# Side-chain substitutions in a minibinder against a DUF6932 family protein

The site on this target, a DUF6932 family protein from Phaeobacter, posed a mixed chemical problem. Exposed strand edges needed backbone hydrogen-bond partners, nonpolar side chains needed cover, and charges of both signs lay around the rim. All structures and binding effects described here were predicted by computation, and none was measured.

Target sequence, possibly a single domain of the protein: MIRIKFDYAPILAPGRHNVSKSEFTRLFVTGRGPRRLELNFSLHKLMLELEALGILCEVWVNGSFACEKQSPSDVDVVVVVWHEVFVSLSNAAKDFLYTLQVPEEKYDGCIDAFCV

Starting sequence of the 74-residue minibinder: QIDEELRSGSPQRRAAEIYMVKKQAEKLYSEDPDDNDIFIFPIIVLRLTSSGRWSFTVYTVLISGPELRRILAQ

In the starting model, the binder's first strand paired with the target's backbone at R3, K5, C57, V59 and V61, and its second strand did so at H17 and V19. The binder's second helix lay across target W60 and reached target D76. Each candidate was made from, and compared with, the working design, meaning the best sequence up to that point. All substitutions were in the binder.

## K27H, N36R and L48F

K27H, N36R and L48F were together predicted to be neutral, so the starting sequence remained the working design. Binder H27 gave up the lysine's salt bridges with target D74 and D76, and binder R36 brought a positive charge near target R3. Binder F48 added target I55 to the leucine's contacts with E51 and L56. The extra packing may have offset the poorer electrostatics, or neither may have mattered much.

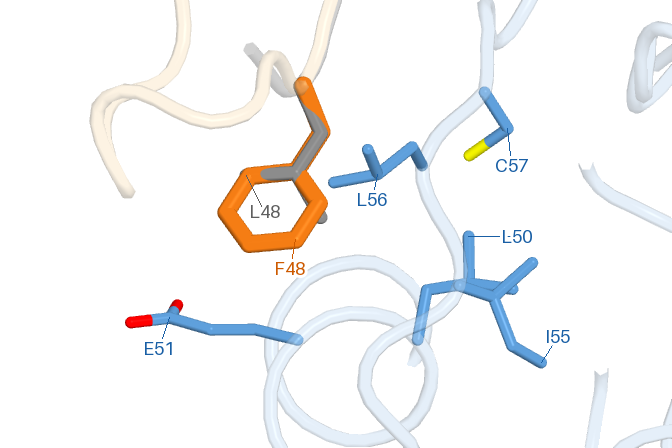
L48F beside target E51, I55, L56 and C57, with the old side chain in gray, the new one in orange and target residues in blue. Here and below, any dashes link polar atoms that lie close in one sampled model; the discussion ignores those that don't recur across predictions.

## E5Q, D37E and L46V

Computed binding held level with E5Q, D37E and L46V, which were not retained. Neither residue at binder position 5 touched the target consistently. The longer binder E37 formed salt bridges with target R3 and K5, where aspartate had bridged only R3. Binder V46 lost the leucine's packing against target L43, V59 and V61, but still touched M47 and kept the backbone bond to V59.

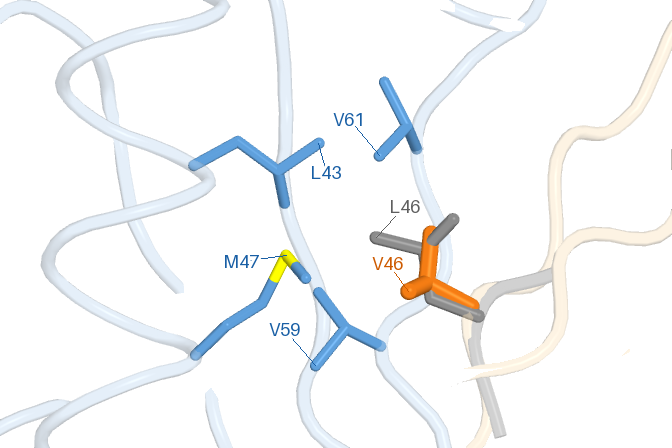
L46V with target L43, M47, V59 and V61.

## I18R, I38V and F56Y

The candidate carrying I18R, I38V and F56Y scored alongside the working design and was set aside. Binder position 18 had no lasting contact before or after. Binder V38 covered target I2 and I4 as isoleucine had. Binder Y56 preserved the ring's packing on target V19, K21, F24 and M47 and added a hydrogen bond to H44, without a net predicted gain.

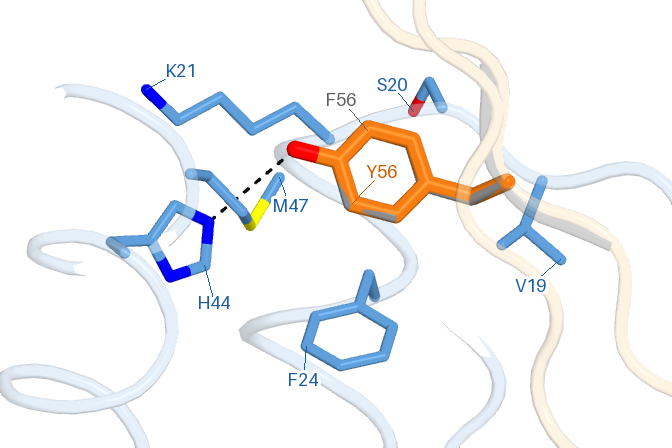
F56Y with target V19, K21, F24, H44 and M47.

## Y19S, D37L and I43V

Y19S, D37L and I43V had no clear effect on computed binding and were dropped. Binder S19 no longer covered target V78, and binder V43 lost target W60. Binder L37 rested against target R3 and K5 but could not form a salt bridge. Binder D32 paired with target R3 instead, which may have compensated.

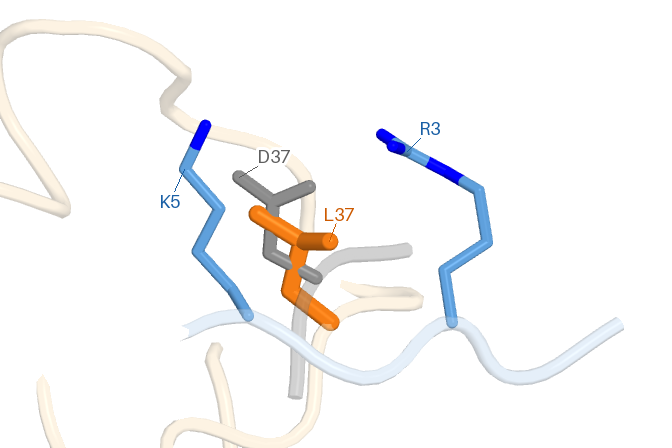
D37L with target R3 and K5.

## Y29F, D34E and F56Y

Computed binding went up with Y29F, D34E and F56Y, and this candidate became the working design. Without its hydroxyl, binder F29 lost the hydrogen bonds to the backbone of target F6 and D7, and packed on K5 instead of F6. Binder E34 maintained the salt bridge with target R3, while binder Y56 again bonded to target H44. Because F56Y had already appeared in a neutral candidate, the loop substitutions may have contributed, but none was tested alone.

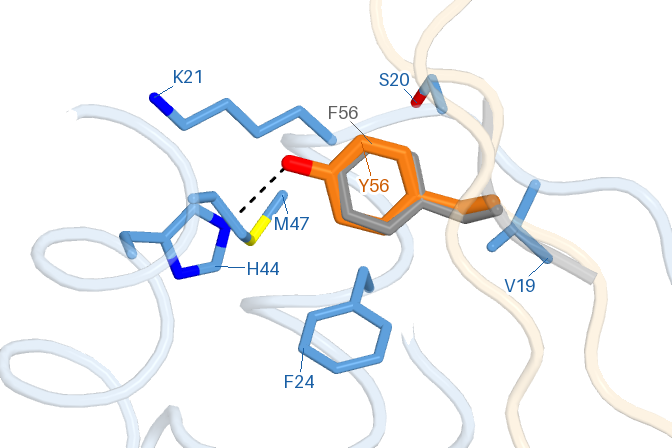
F56Y beside target H44, with V19, K21, F24 and M47 also shown.

## D37E, F39L, I40V and L48Y

D37E, F39L, I40V and L48Y were predicted to improve binding, and all were carried forward. Binder E37 moved its salt bridge from target R3 to K5, which binder L39 now only grazed. Binder V40 kept target I4 but lost F6 and P10, and binder Y48 extended its packing to target I55. Elsewhere, binder K27 and R47 gained salt bridges with target D7 and E58, respectively. The benefit may have come from a small resettling of the whole interface.

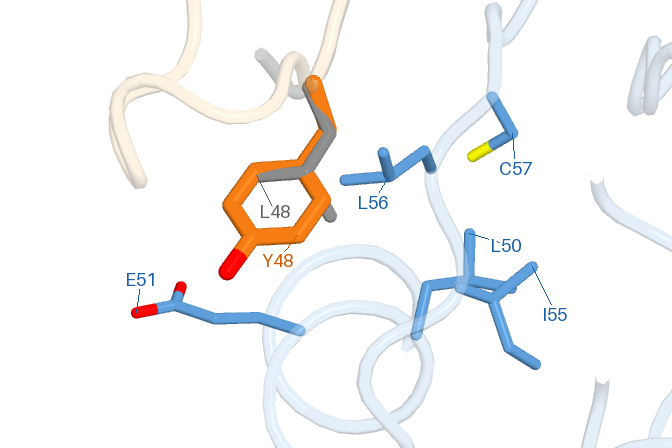
L48Y with target E51, I55, L56 and C57.

## A16K, N36D, E37D and Y59H

With A16K, N36D, E37D and Y59H, computed binding went down, and the working design stood. Binder K16 reached beyond target W60 to V80 and W82, placing a charge among nonpolar groups. Binder H59 largely lost the tyrosine's packing on target R16. Binder D36 kept its backbone bonds and D37 bridged target R3 and K5, but the salt bridge from binder K23 to target D76 disappeared. The cost of shielding the new lysine from water was one possible cause.

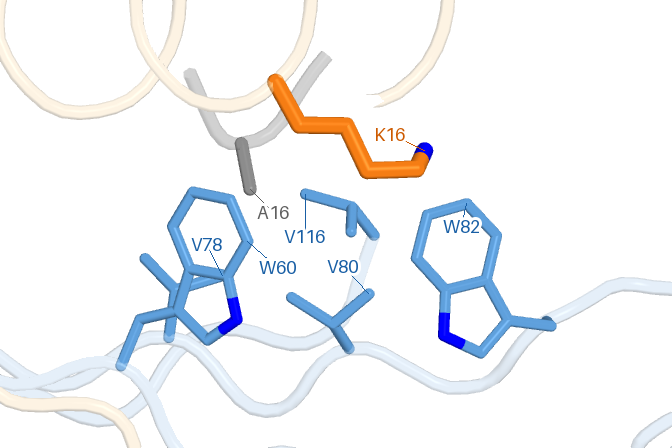
A16K with target W60, V78, V80 and W82.

## L6F and I44Y

L6F and I44Y were predicted to be strongly deleterious and were discarded. Binder L6 had only brushed target W82, and the phenylalanine made no stable contact. Binder Y44 met target F24, F28, V61 and A66 as isoleucine had, adding a hydrogen bond to the A66 backbone. However, binder W54, Y56 and T60 all lost contacts, suggesting that the larger ring crowded this nonpolar pocket and disturbed the binder's second strand. A contribution from L6F could not be excluded.

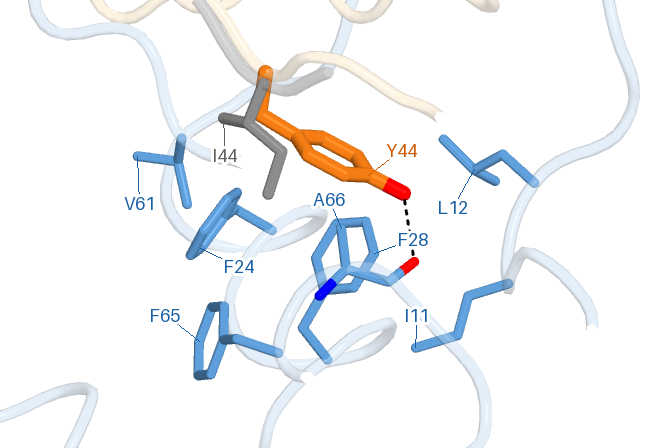
I44Y among target F24, F28, V61, F65 and A66.

## V40I, Y48L, S50P and T60V

The combination of V40I, Y48L, S50P and T60V was predicted to be neutral and was not kept. Binder I40 recovered target F6 and P10, L48 lost target I55, and P50, like serine, scarcely met target L56. Binder V60 exchanged the threonine's hydrogen bonds to the backbone of target L12 and A13 for purely nonpolar contact. Positions 40 and 48 thus reverted without a net penalty.

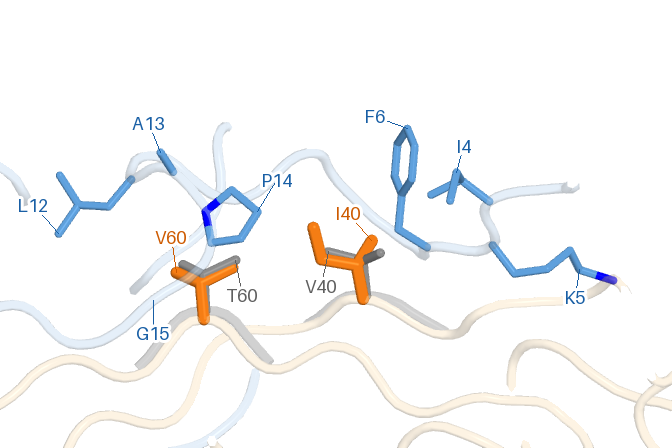
T60V and V40I with target I4, F6, L12, A13 and P14.

## E17Y and S50A

E17Y and S50A were predicted to be beneficial and entered the working design. Binder Y17, on the second helix, packed against target W60 as glutamate had, but an aromatic ring plausibly made a better partner for the indole than a charged side chain. Binder A50 remained at the fringe of target L56. Binder I2 also gained contact with target G15, and binder A16 with target V78. E17Y was the likelier contributor, although it was not isolated.

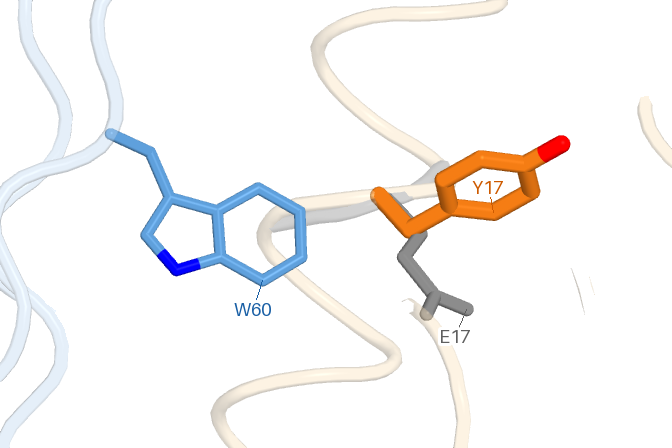
E17Y next to target W60.

## E37K and P42F

Computed binding went down sharply with E37K and P42F, so neither was adopted. Binder K37 forfeited the salt bridges with target R3 and K5 and put a positive charge beside them. Binder F42 touched target P10, A66 and C67 as proline had, but with much more bulk and without proline's backbone constraint. Since an uncharged leucine had been tolerated at position 37, repulsion or crowding seemed likelier causes than the missing salt bridges alone.

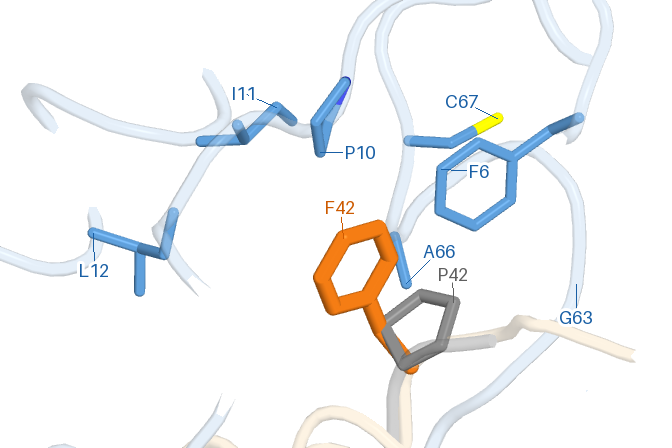
P42F with target F6, P10, G63, A66 and C67.

## M20Y, I38S and L62F

M20Y, I38S and L62F left computed binding about the same, and the working design was unchanged. Binder Y20 retained most of the methionine's packing and added hydrogen bonds to the backbone of target W60, D76 and V78. Binder S38 stopped covering target I2 and I4 but still paired with the backbone of R3 and K5. At binder position 62, contact shifted from target P14 to I4, perhaps replacing some of the lost cover.

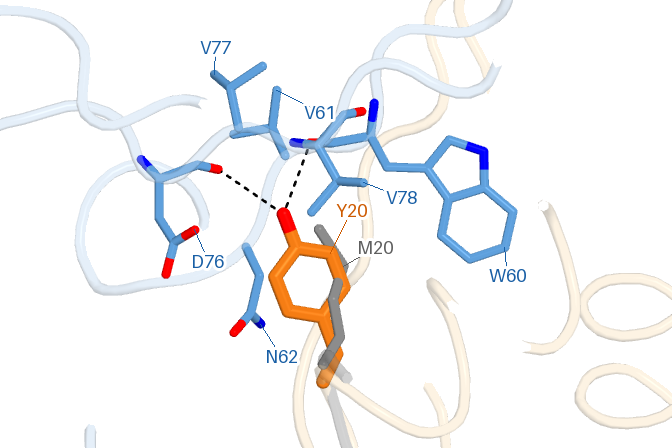
M20Y with target W60, N62, D76 and V78.

## L46F and L62D

L46F and L62D were predicted neither to improve nor to impair binding, and were not retained. Binder F46 added target F24 and V61 to the leucine's contacts, while binder I44 lost target F28, so packing may simply have been redistributed. Binder D62 kept little of the leucine's contact with target P14.

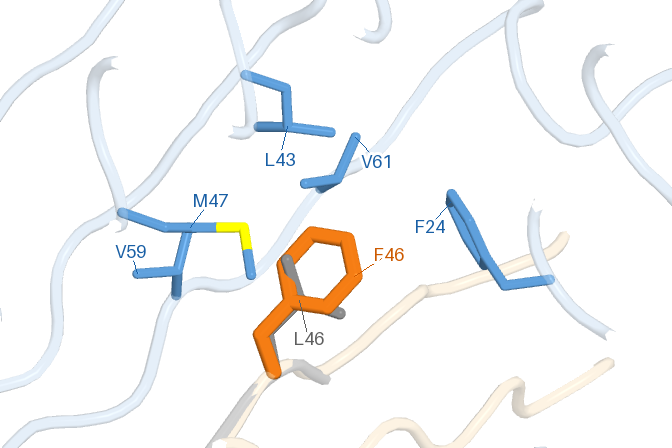
L46F with target F24, L43, M47, V59 and V61.

## V40N and Y48R

The V40N and Y48R candidate scored neither above nor below the working design, which stayed in place. Binder N40 still met target I4 and added P10. Binder R48 lost target I55 and L56 and lay against E51 without forming a salt bridge. Both positions kept their backbone bonds, which may explain why polar side chains were tolerated.

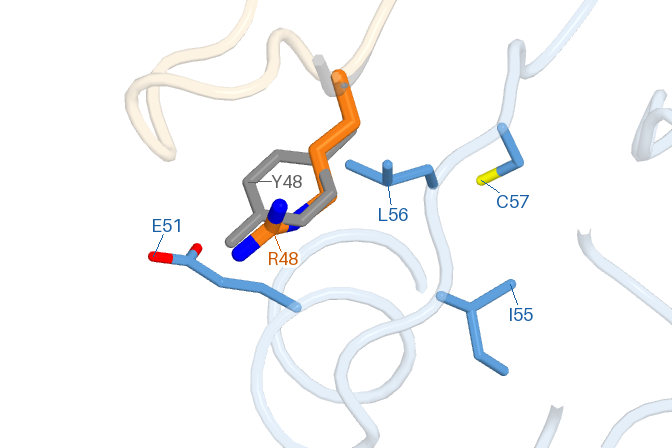
Y48R with target E51, I55, L56 and C57.

## Q12L, I38R, L39R and I44V

Q12L, I38R, L39R and I44V were predicted to impair binding severely and were rejected. Binder L12 moved from target V116 to V80 and W82, and binder R39 from the edge of target K5 to F6. Binder R38 lost both its packing and its backbone pairing with target R3 and K5. Binder V44 kept target F24 and the backbone bond to V61, but no longer packed on F28, V61, F65 or A66. An unpaired strand end and an underfilled pocket could each have contributed.

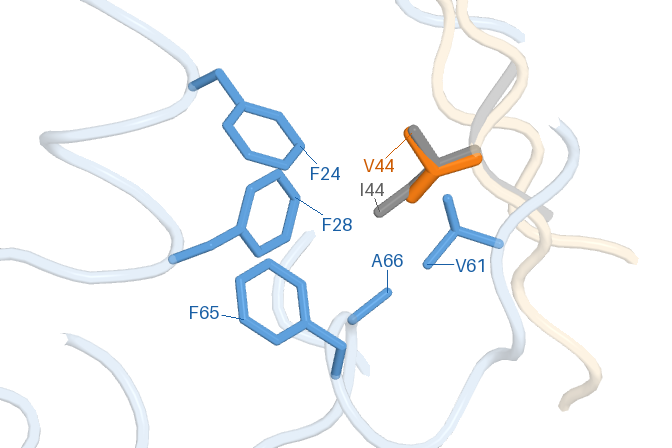
I44V with target F24, F28, V61, F65 and A66.

## I2T, W54F and Y56F

Computed binding was essentially unchanged by I2T, W54F and Y56F, which were not carried forward. Binder T2 still touched target G15. Binder F54 kept target M47 and gained L48, but lost L50, V59 and the hydrogen bond to E51. Binder F56 lost target H44 and M47. The hydrogen bonds made by these aromatic side chains therefore appeared dispensable.

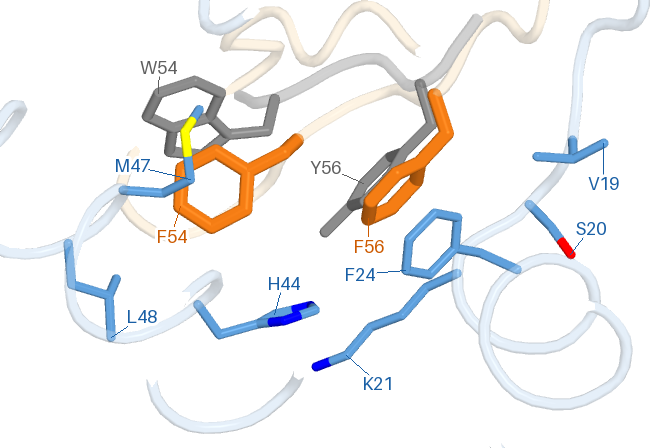
Y56F and W54F with target V19, K21, F24, H44, M47 and L48.

## K23R, R47S and A50F

K23R, R47S and A50F proved neutral in the prediction and were set aside. Binder R23 preserved the lysine's salt bridge with target D76, whereas binder S47 gave up the one with target E58. Even phenylalanine at binder position 50 hardly reached target L56, consistent with a peripheral role for that loop residue.

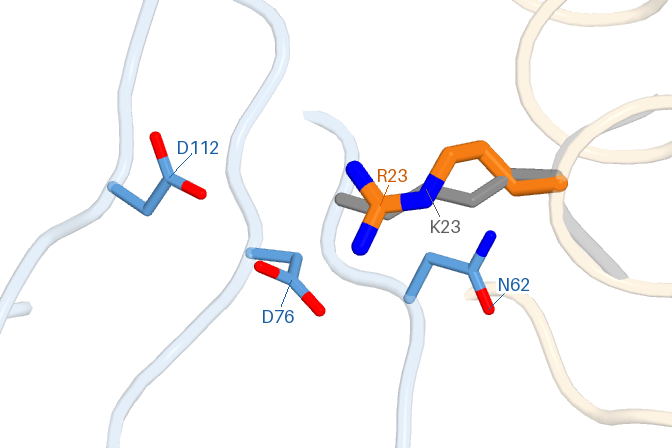
K23R with target N62, D76 and D112.

## E37D, V40I and A50S

With E37D, V40I and A50S, the candidate scored level with the working design and did not replace it. Binder D37 bridged only target R3, losing K5. Binder I40 traded target I4 for F6 and P10, and binder S50 stayed marginal to target L56. Restoring serine at no evident cost supported E17Y as the more useful part of the earlier pair.

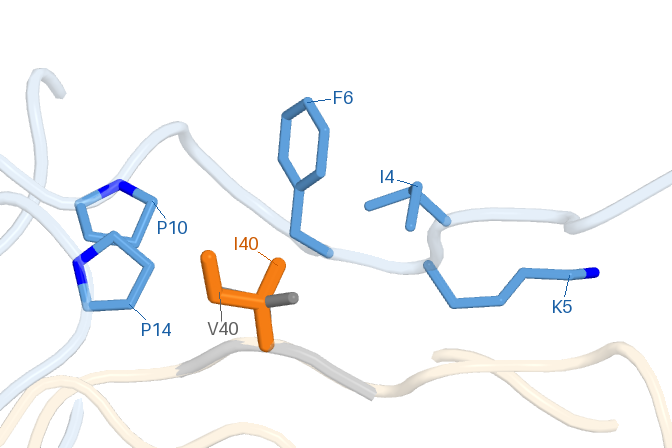
V40I with target I4, K5, F6 and P10.

## The final design

The best design carried E17Y, Y29F, D34E, D37E, F39L, I40V, L48Y, S50A and F56Y. Its computed binding was far above that of the starting sequence, and its interface was modelled with confidence.

Final sequence: QIDEELRSGSPQRRAAYIYMVKKQAEKLFSEDPEDNEILVFPIIVLRYTASGRWSYTVYTVLISGPELRRILAQ

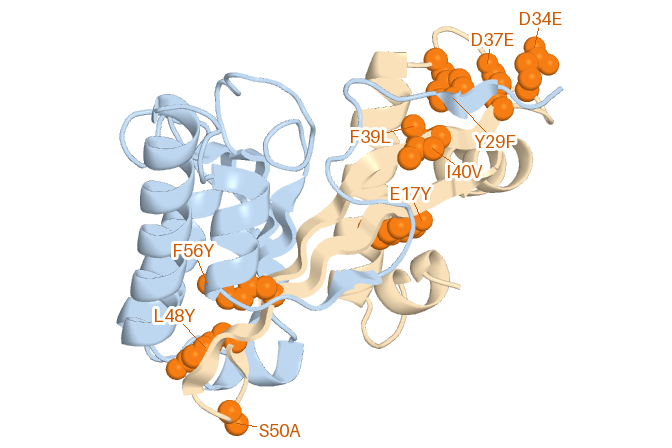
The final complex, with the target in pale blue, the binder in pale orange and side chains that differ from the start as orange spheres.

## What the target wants from a binder

The predictions favored a binder that paired with the target's exposed backbone, using positions 36 to 40 along target R3 and K5, positions 44 to 48 along target C57 to V61, and positions 56 to 60 along target G15 to V19. Many side chains could vary while that pairing survived.

At the nonpolar centre, the predictions favored isoleucine at binder position 44, against target F24, F28 and V61, and proline at 42. Binder position 46 accepted valine, leucine or phenylalanine, and positions 54 and 56 suited aromatic rings near target M47 and F24. Over target W60, the preferred helix had alanine at 16, tyrosine at 17 and methionine or tyrosine at 20. At the rim, an acidic or uncharged residue at binder position 37 suited target R3 and K5, and lysine or arginine at 23 matched target D76. Binder positions 40, 48, 50 and 62 were permissive.

The changes to avoid, each seen only in combination with others, were a larger or smaller side chain at binder position 44, a bulky ring at 42, lysine at 16, and positive charge at 37 to 39 beside the target's basic N-terminal strand.